# Designing a nanobody against a DUF3553 protein

A methionine, flanked by lysines and a tyrosine, marks the site on this target, a DUF3553 domain-containing protein from Bacteroidota.

Target: MVEHTPSSDFVASDTSGLKEGDKVEHQKFGFGVVIKMEGAAHNPIATVKFDQNGEKKIMLNYAKLRIL

Starting nanobody: QVQLQESGGGLVQPGGSLRLSCAASGRTFGILSMGWFRQAPGKGREFVASIGGSGSNTDYTDSVKGRFTISRDNAKNTMYLQMNNLKPEDTATYYCARPDDDIFTVREEDYDHWGQGTQVTVSS

Folding the sequences together gives this model.
């Protein structure tokens, strides 16, 4: 596990518009790209392929993600 | 500090049912996923089921689909595993677990906190 230091301008984004192909920064897991969207409409999950931490499914309702 | 305590294991005949509970203590219960894993003697620990923070996202290993149901009651800080139609192959120590992060995962290495386990034995 490579622990990420967040960008100095990190503010978690509203993820309601997140889609496949979007580039993101996670507070802990660093930079990655969204490769799949799934989950119930009121509890969506994004699969993100992180550059240094592999694929993870992120629960979007409380995600610490910044959309780039 | 998060602590997890399993209960509800026991000896049951094939075809029987058990309900496992996992009581969680600590602060961030309603937003983190949780999971069940199991380990038979001489084998590695394997994924059984996971549930998202709200309770609506679930995943199961193929061998338990249709027989096991994961659920949670966030007001009670408790996760459950209802196990129906139990088979000898289900015999194992069952562990509950929780990551520290906003992830929904089936991978053992993503879970940061573990209970001590409860034994389930299915035999005639």
């Amino acid at each position: 596990m490579v622990e990420h230091t967040p960008s100095s301008d990190f503010v978690a984004s509203d993820t309601s518009g997140l889609k496949e192909g979007d580039k993101v920064e996670h507070q802990k897991f660093g930079f990655g790209v969204v490769i799949k969207m799934e989950g119930a409409a009121h509890n969506p999950i994004a699969t993100v392929k992180f550059d240094q931490n592999g694929e993870k499914k992120i629960m979007l309702n409380y995600a610490k993600l910044r959309i780039l | 500090q998060v602590q997890l305590q399993e209960s509800g294991g026991g000896l049951v005949q094939p075809g029987g049912s058990l309900r496992l509970s996992c009581a969680a203590s600590g602060r961030t219960f309603g937003i983190l996923s949780m999971g069940w894993f199991r380990q038979a003697p001489g084998k590695g620990r394997e994924f059984v089921a996971s549930i998202g923070g709200s309770g609506s996202n679930t995943d199961y290993t193929d061998s338990v689909k249709g027989r096991f149901t994961i659920s949670r009651d966030n007001a009670k800080n408790t996760m459950y595993l209802q196990m129906n139609n139990l088979k000898p192959e289900d015999t194992a120590t069952y562990y509950c677990a929780r990551p520290d992060d906003d992830i929904f995962t089936v991978r053992e290495e993503d879970y940061d906190h573990w209970g001590q386990g409860t034994q389930v034995t299915v035999s005639s």

Numbering runs sequentially along each chain rather than following an antibody scheme. Every structure, and every gain, loss or tie in binding, is computed rather than measured. Each design alters the working design, the best so far.

## Design 1

Does Gly53→Ser + Ser54→Asp help or hurt?

Prediction: It helps greatly. In CDR2, Gly53 only grazes target Met59; serine packs against it and hydrogen-bonds to target Asn43. Asp54 keeps its predecessor's bond to target Asn43 and adds His42, although binder Ser56 loses its Asn43 bond. Better polar pairing probably contributes, but neither substitution is isolated. Both enter the working design.

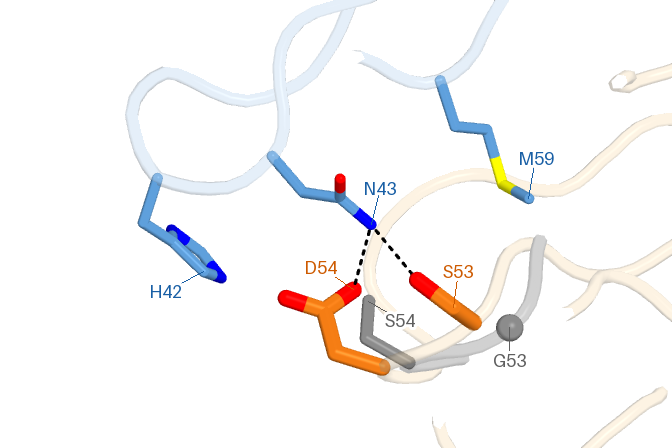
Gly53→Ser + Ser54→Asp beside His42, Asn43 and Met59, with old side chains gray, new ones orange and target residues blue. These views use one predicted model apiece and draw its polar contacts as dashes; the description keeps to bonds found in a majority of the models.

## Design 2

Would Asp102→Phe count as affinity maturation?

Prediction: No, it erodes affinity. This CDR3 aspartate hydrogen-bonds to target His26 and the Lys64 backbone. Phenylalanine keeps the backbone bond to target Met59 and packs against Met59, Tyr62 and Ala63, but its ring cannot replace those polar links.

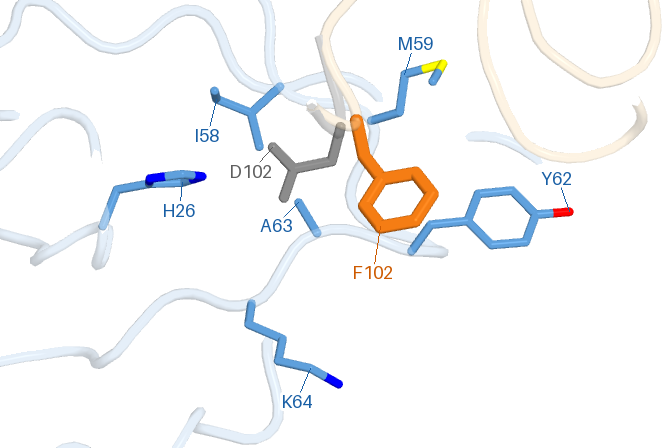
Asp102→Phe near target His26, Met59, Tyr62, Ala63 and Lys64.

## Design 3

Is binding impaired by Asp110→Glu?

Prediction: Not at all; it is enhanced. Both acids form a salt bridge from CDR3 to target Lys56. The longer glutamate may reach more comfortably, though the contacts show no difference. Glu110 joins the working design.

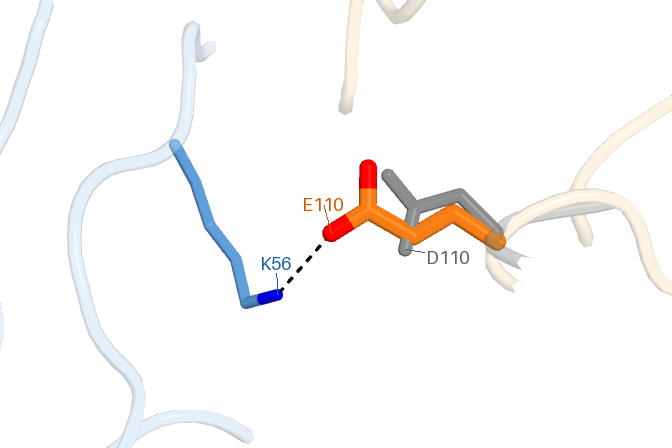
Asp110→Glu beside target Lys56.

## Design 4

Is the nanobody a worse binder than the working design after Asp101→Glu + Asp102→Phe?

Prediction: Yes, it binds worse. In CDR3, Glu101 still lies against target Lys28 and Phe29 but loses the Lys28 salt bridge. Phe102 again gives up the bonds to target His26 and Lys64, which may be explanation enough.

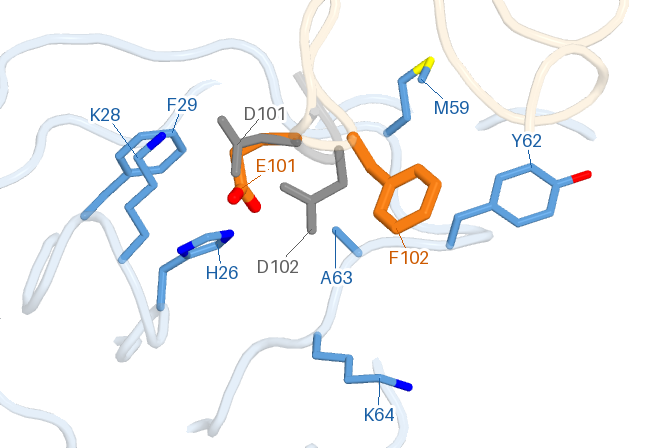
Asp101→Glu + Asp102→Phe near target His26, Lys28, Phe29 and Lys64.

## Design 5

Is Ile31→Glu + Asp102→Phe bad news for binding?

Prediction: No, the news is neutral. CDR1's Glu31 rests on target Tyr62, as isoleucine does. Phe102 sheds aspartate's polar links, and binder Ser53 and Asn57 lose hydrogen bonds while Ser56 gains one. The contacts do not explain the tie, and the working design stands.

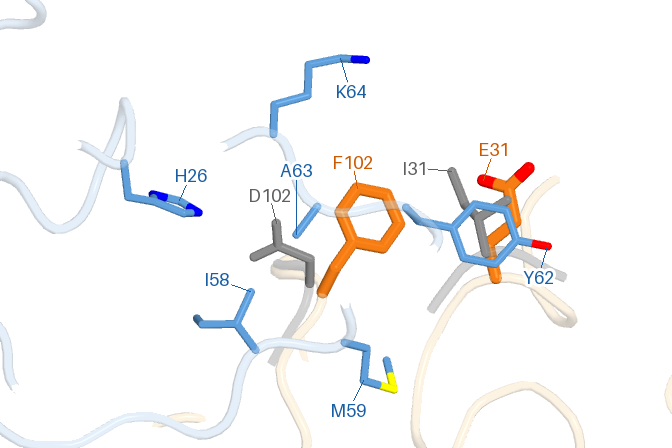
Ile31→Glu + Asp102→Phe near target His26, Tyr62, Ala63 and Lys64.

## Design 6

Does Asn57→Ile + Asp101→Glu impair binding to the target?

Prediction: Yes, binding is impaired. CDR2's Asn57 hydrogen-bonds to the backbone of target Ala40 and Asn43; isoleucine retains only the packing on Ile45. Glu101 keeps the salt bridge to target Lys28 here, so suspicion falls on position 57.

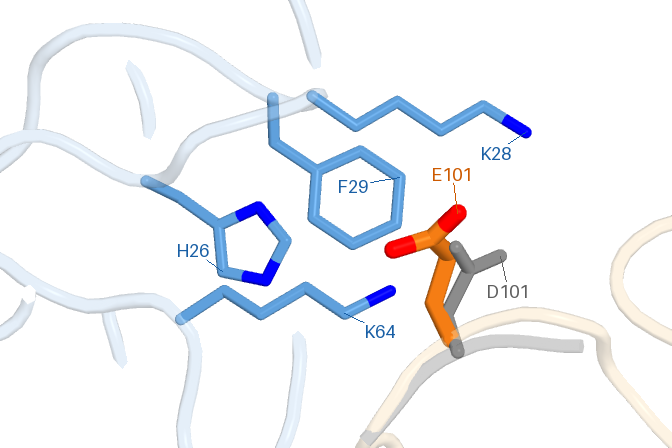
Asp101→Glu near target His26, Lys28, Phe29 and Lys64.

## Design 7

Does Asn57→Ile alone help or hurt?

Prediction: It hurts. Without the amide, both backbone partners go unbonded. Binder Ser53 also releases target Asn43, though Ser56 picks it up, and binder Phe104 leaves target Ile45. Asparagine may help seat its neighbors.

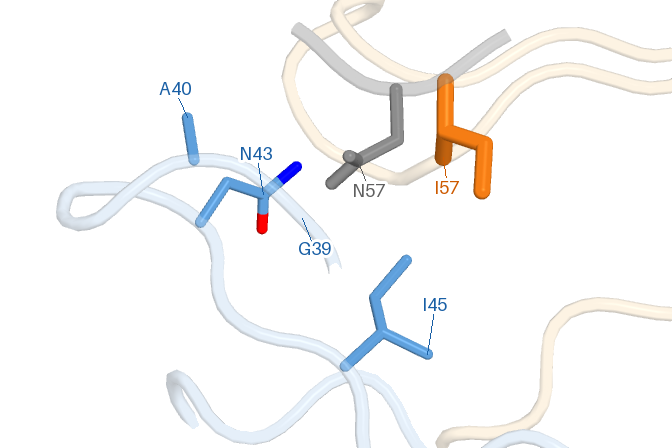
Asn57→Ile near target Ala40, Asn43 and Ile45.

## Design 8

Would Ser33→Ala mature affinity?

Prediction: No, affinity stays about flat. Either small CDR1 side chain packs against target Met59, so the hydroxyl appears dispensable. The working design keeps serine.

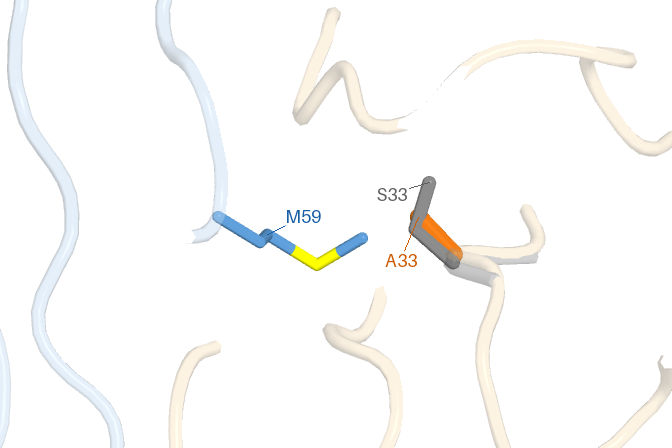
Ser33→Ala beside target Met59.

## Design 9

Is binding impaired by Ile31→Glu alone?

Prediction: No, it is roughly preserved. Glutamate's methylene groups may stand in for isoleucine against target Tyr62. This offers no evident rescue of Phe102 in Design 5. Ile31 stays.

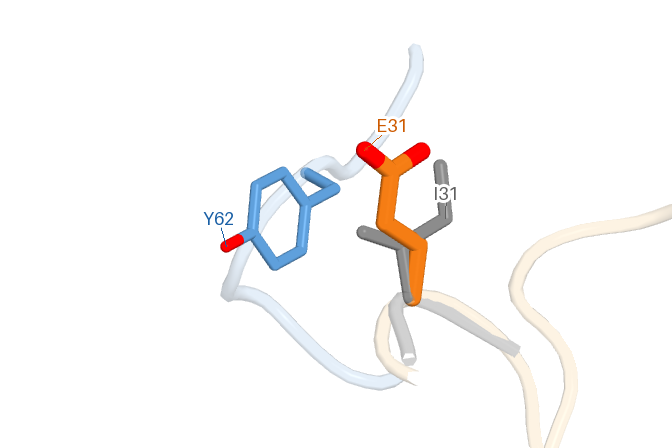
Ile31→Glu beside target Tyr62.

## Design 10

Does Phe104→Asp make a worse binder than the working design?

Prediction: Yes, a far worse one. CDR3's Phe104 lies against target Ile45 and Lys57, pairing backbone to backbone with the latter. Aspartate yields no reliable model of the complex, so its contacts are unknown. A short, charged side chain probably suits this greasy surface poorly.

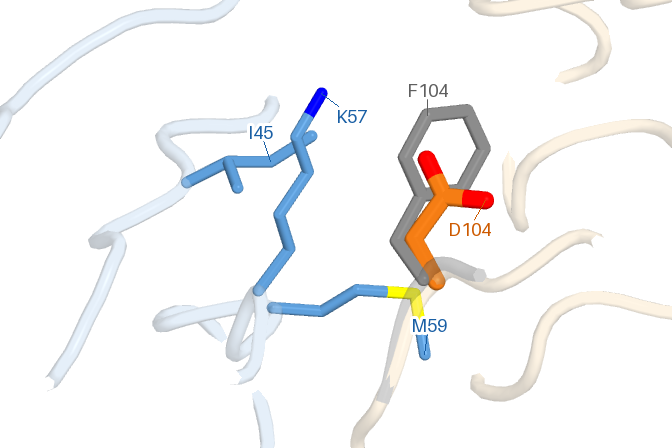
Phe104→Asp near target Ile45, Lys57 and Met59.

## Design 11

Is Leu32→Tyr bad news for binding?

Prediction: No, it makes little difference. Both residues merely brush target Met59 from CDR1, leaving the larger ring little to contribute. Leu32 stays.

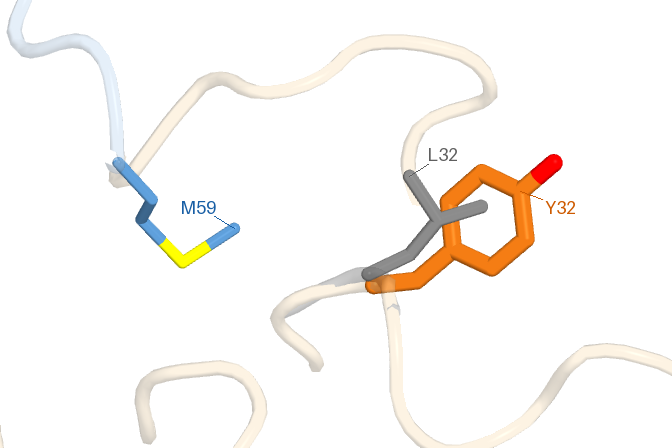
Leu32→Tyr near target Met59.

## Design 12

Does Ile31→Glu + Asn57→Ile impair binding?

Prediction: Yes, it does. Glu31 maintains contact with target Tyr62, while Ile57 again forfeits the bonds to target Ala40 and Asn43, and binder Phe104 slips off target Ile45. The single substitutions point to Ile57 as the cause.

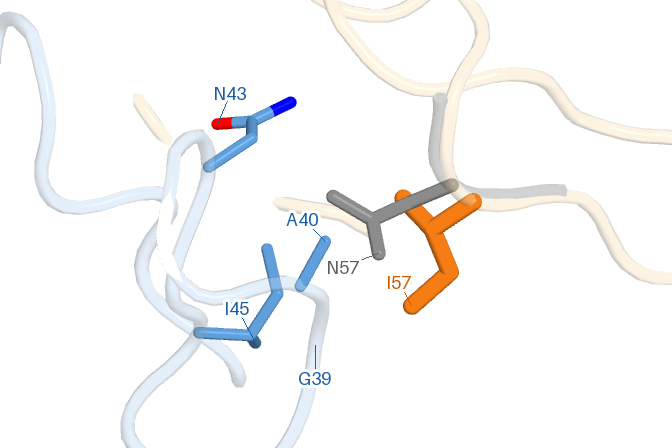
Asn57→Ile among target Gly39, Ala40, Asn43 and Ile45.

## Design 13

Does Phe104→Leu help or hurt?

Prediction: It hurts, though less than aspartate. Leucine preserves the backbone bond to target Lys57 but loses the packing against Ile45 and Lys57. Hydrophobicity alone seems insufficient without the ring's reach and breadth.

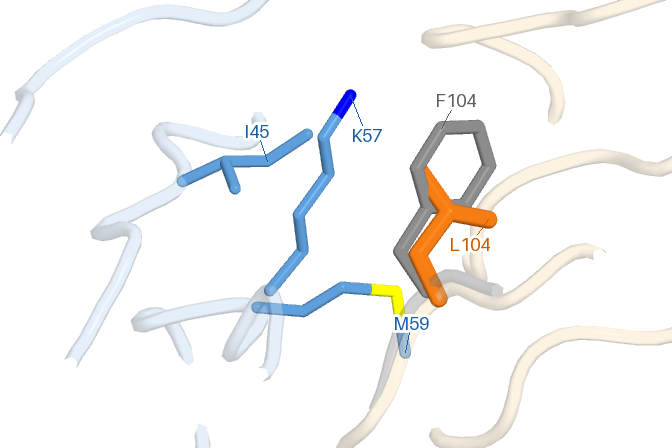
Phe104→Leu near target Ile45, Lys57 and Met59.

## Design 14

Would Ser56→Leu + Asp102→Lys be an affinity-maturing change?

Prediction: No, affinity falls sharply. In the working design, CDR2's Ser56 touches target His26's loop-borne counterpart, His42, while Asp102 bonds to target His26 and Lys64. The variant cannot be placed with confidence. Lysine may be repelled by the target's nearby lysines, or leucine may crowd His42; their effects cannot be separated.

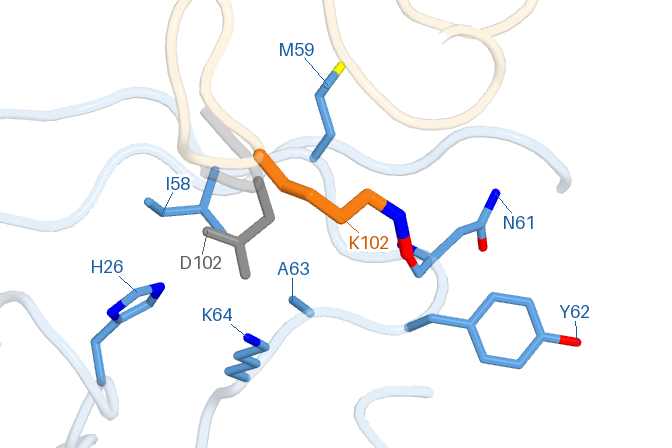
Asp102→Lys near target His26, Met59 and Lys64.

## Design 15

Is binding impaired by Asn57→His + Asp101→Glu?

Prediction: Yes, it is impaired. Histidine keeps the target's Asn43 backbone bond and Ile45 packing but misses Ala40, and binder Ser56 replaces Ser53 in bonding to target Asn43. Glu101 bridges to target Lys64 as well as Lys28, without a net benefit. Histidine may be an imperfect substitute for the amide, but neither substitution is tested alone.

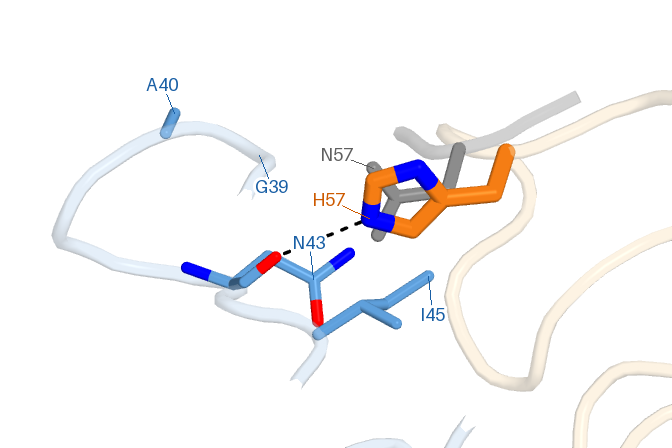
Asn57→His near target Ala40, Asn43 and Ile45.

## Design 16

Does Asp54→Tyr leave a worse binder than the working design?

Prediction: Yes, it binds worse. Tyrosine abandons aspartate's hydrogen bonds to target His42 and Asn43 and lies against Tyr62 instead. Binder Ser56 gains a hold on target Asn43, apparently too little to compensate.

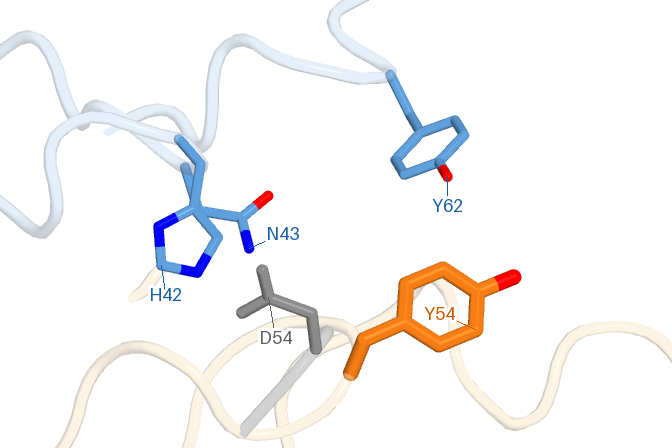
Asp54→Tyr near target His42, Asn43 and Tyr62.

## What this target wants

The best overall is Design 3, carrying Gly53→Ser + Ser54→Asp + Asp110→Glu. It is predicted to bind far better than the starting nanobody, with moderate confidence in the modelled interface.

Final nanobody: QVQLQESGGGLVQPGGSLRLSCAASGRTFGILSMGWFRQAPGKGREFVASIGSDGSNTDYTDSVKGRFTISRDNAKNTMYLQMNNLKPEDTATYYCARPDDDIFTVREEEYDHWGQGTQVTVSS

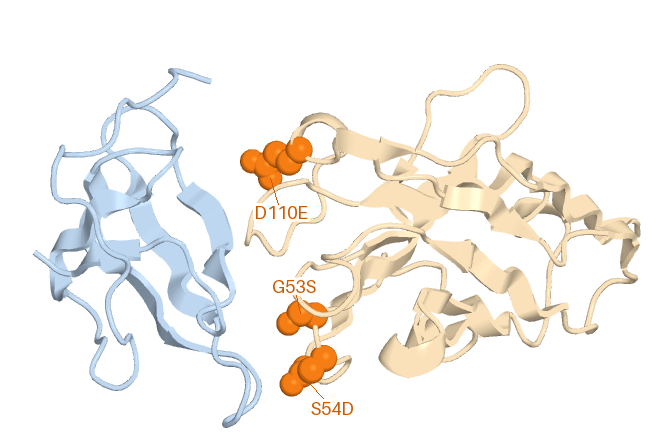
The final complex, with the target pale blue, the binder pale orange and side chains that differ from the start as orange spheres.

In CDR2, the predictions favor compact hydrogen-bonding side chains: Ser53 with Asp54 facing the target's His42–Asn43 loop, and Asn57 holding that loop's backbone. In CDR3, they favor aromatic Phe104 against target Ile45 and Lys57, Asp102 at target His26 and Lys64, and Glu110 at target Lys56. Binder Asp101 pairs with target Lys28, and no design with glutamate there comes out ahead. CDR1 positions 31 to 33 tolerate the substitutions tried.

The predictions argue against replacing the binder's ring at 104 with leucine or aspartate, and against trading hydrogen bonds for bulk at 54, 57 or, less consistently, 102. They also disfavor Leu56 combined with Lys102.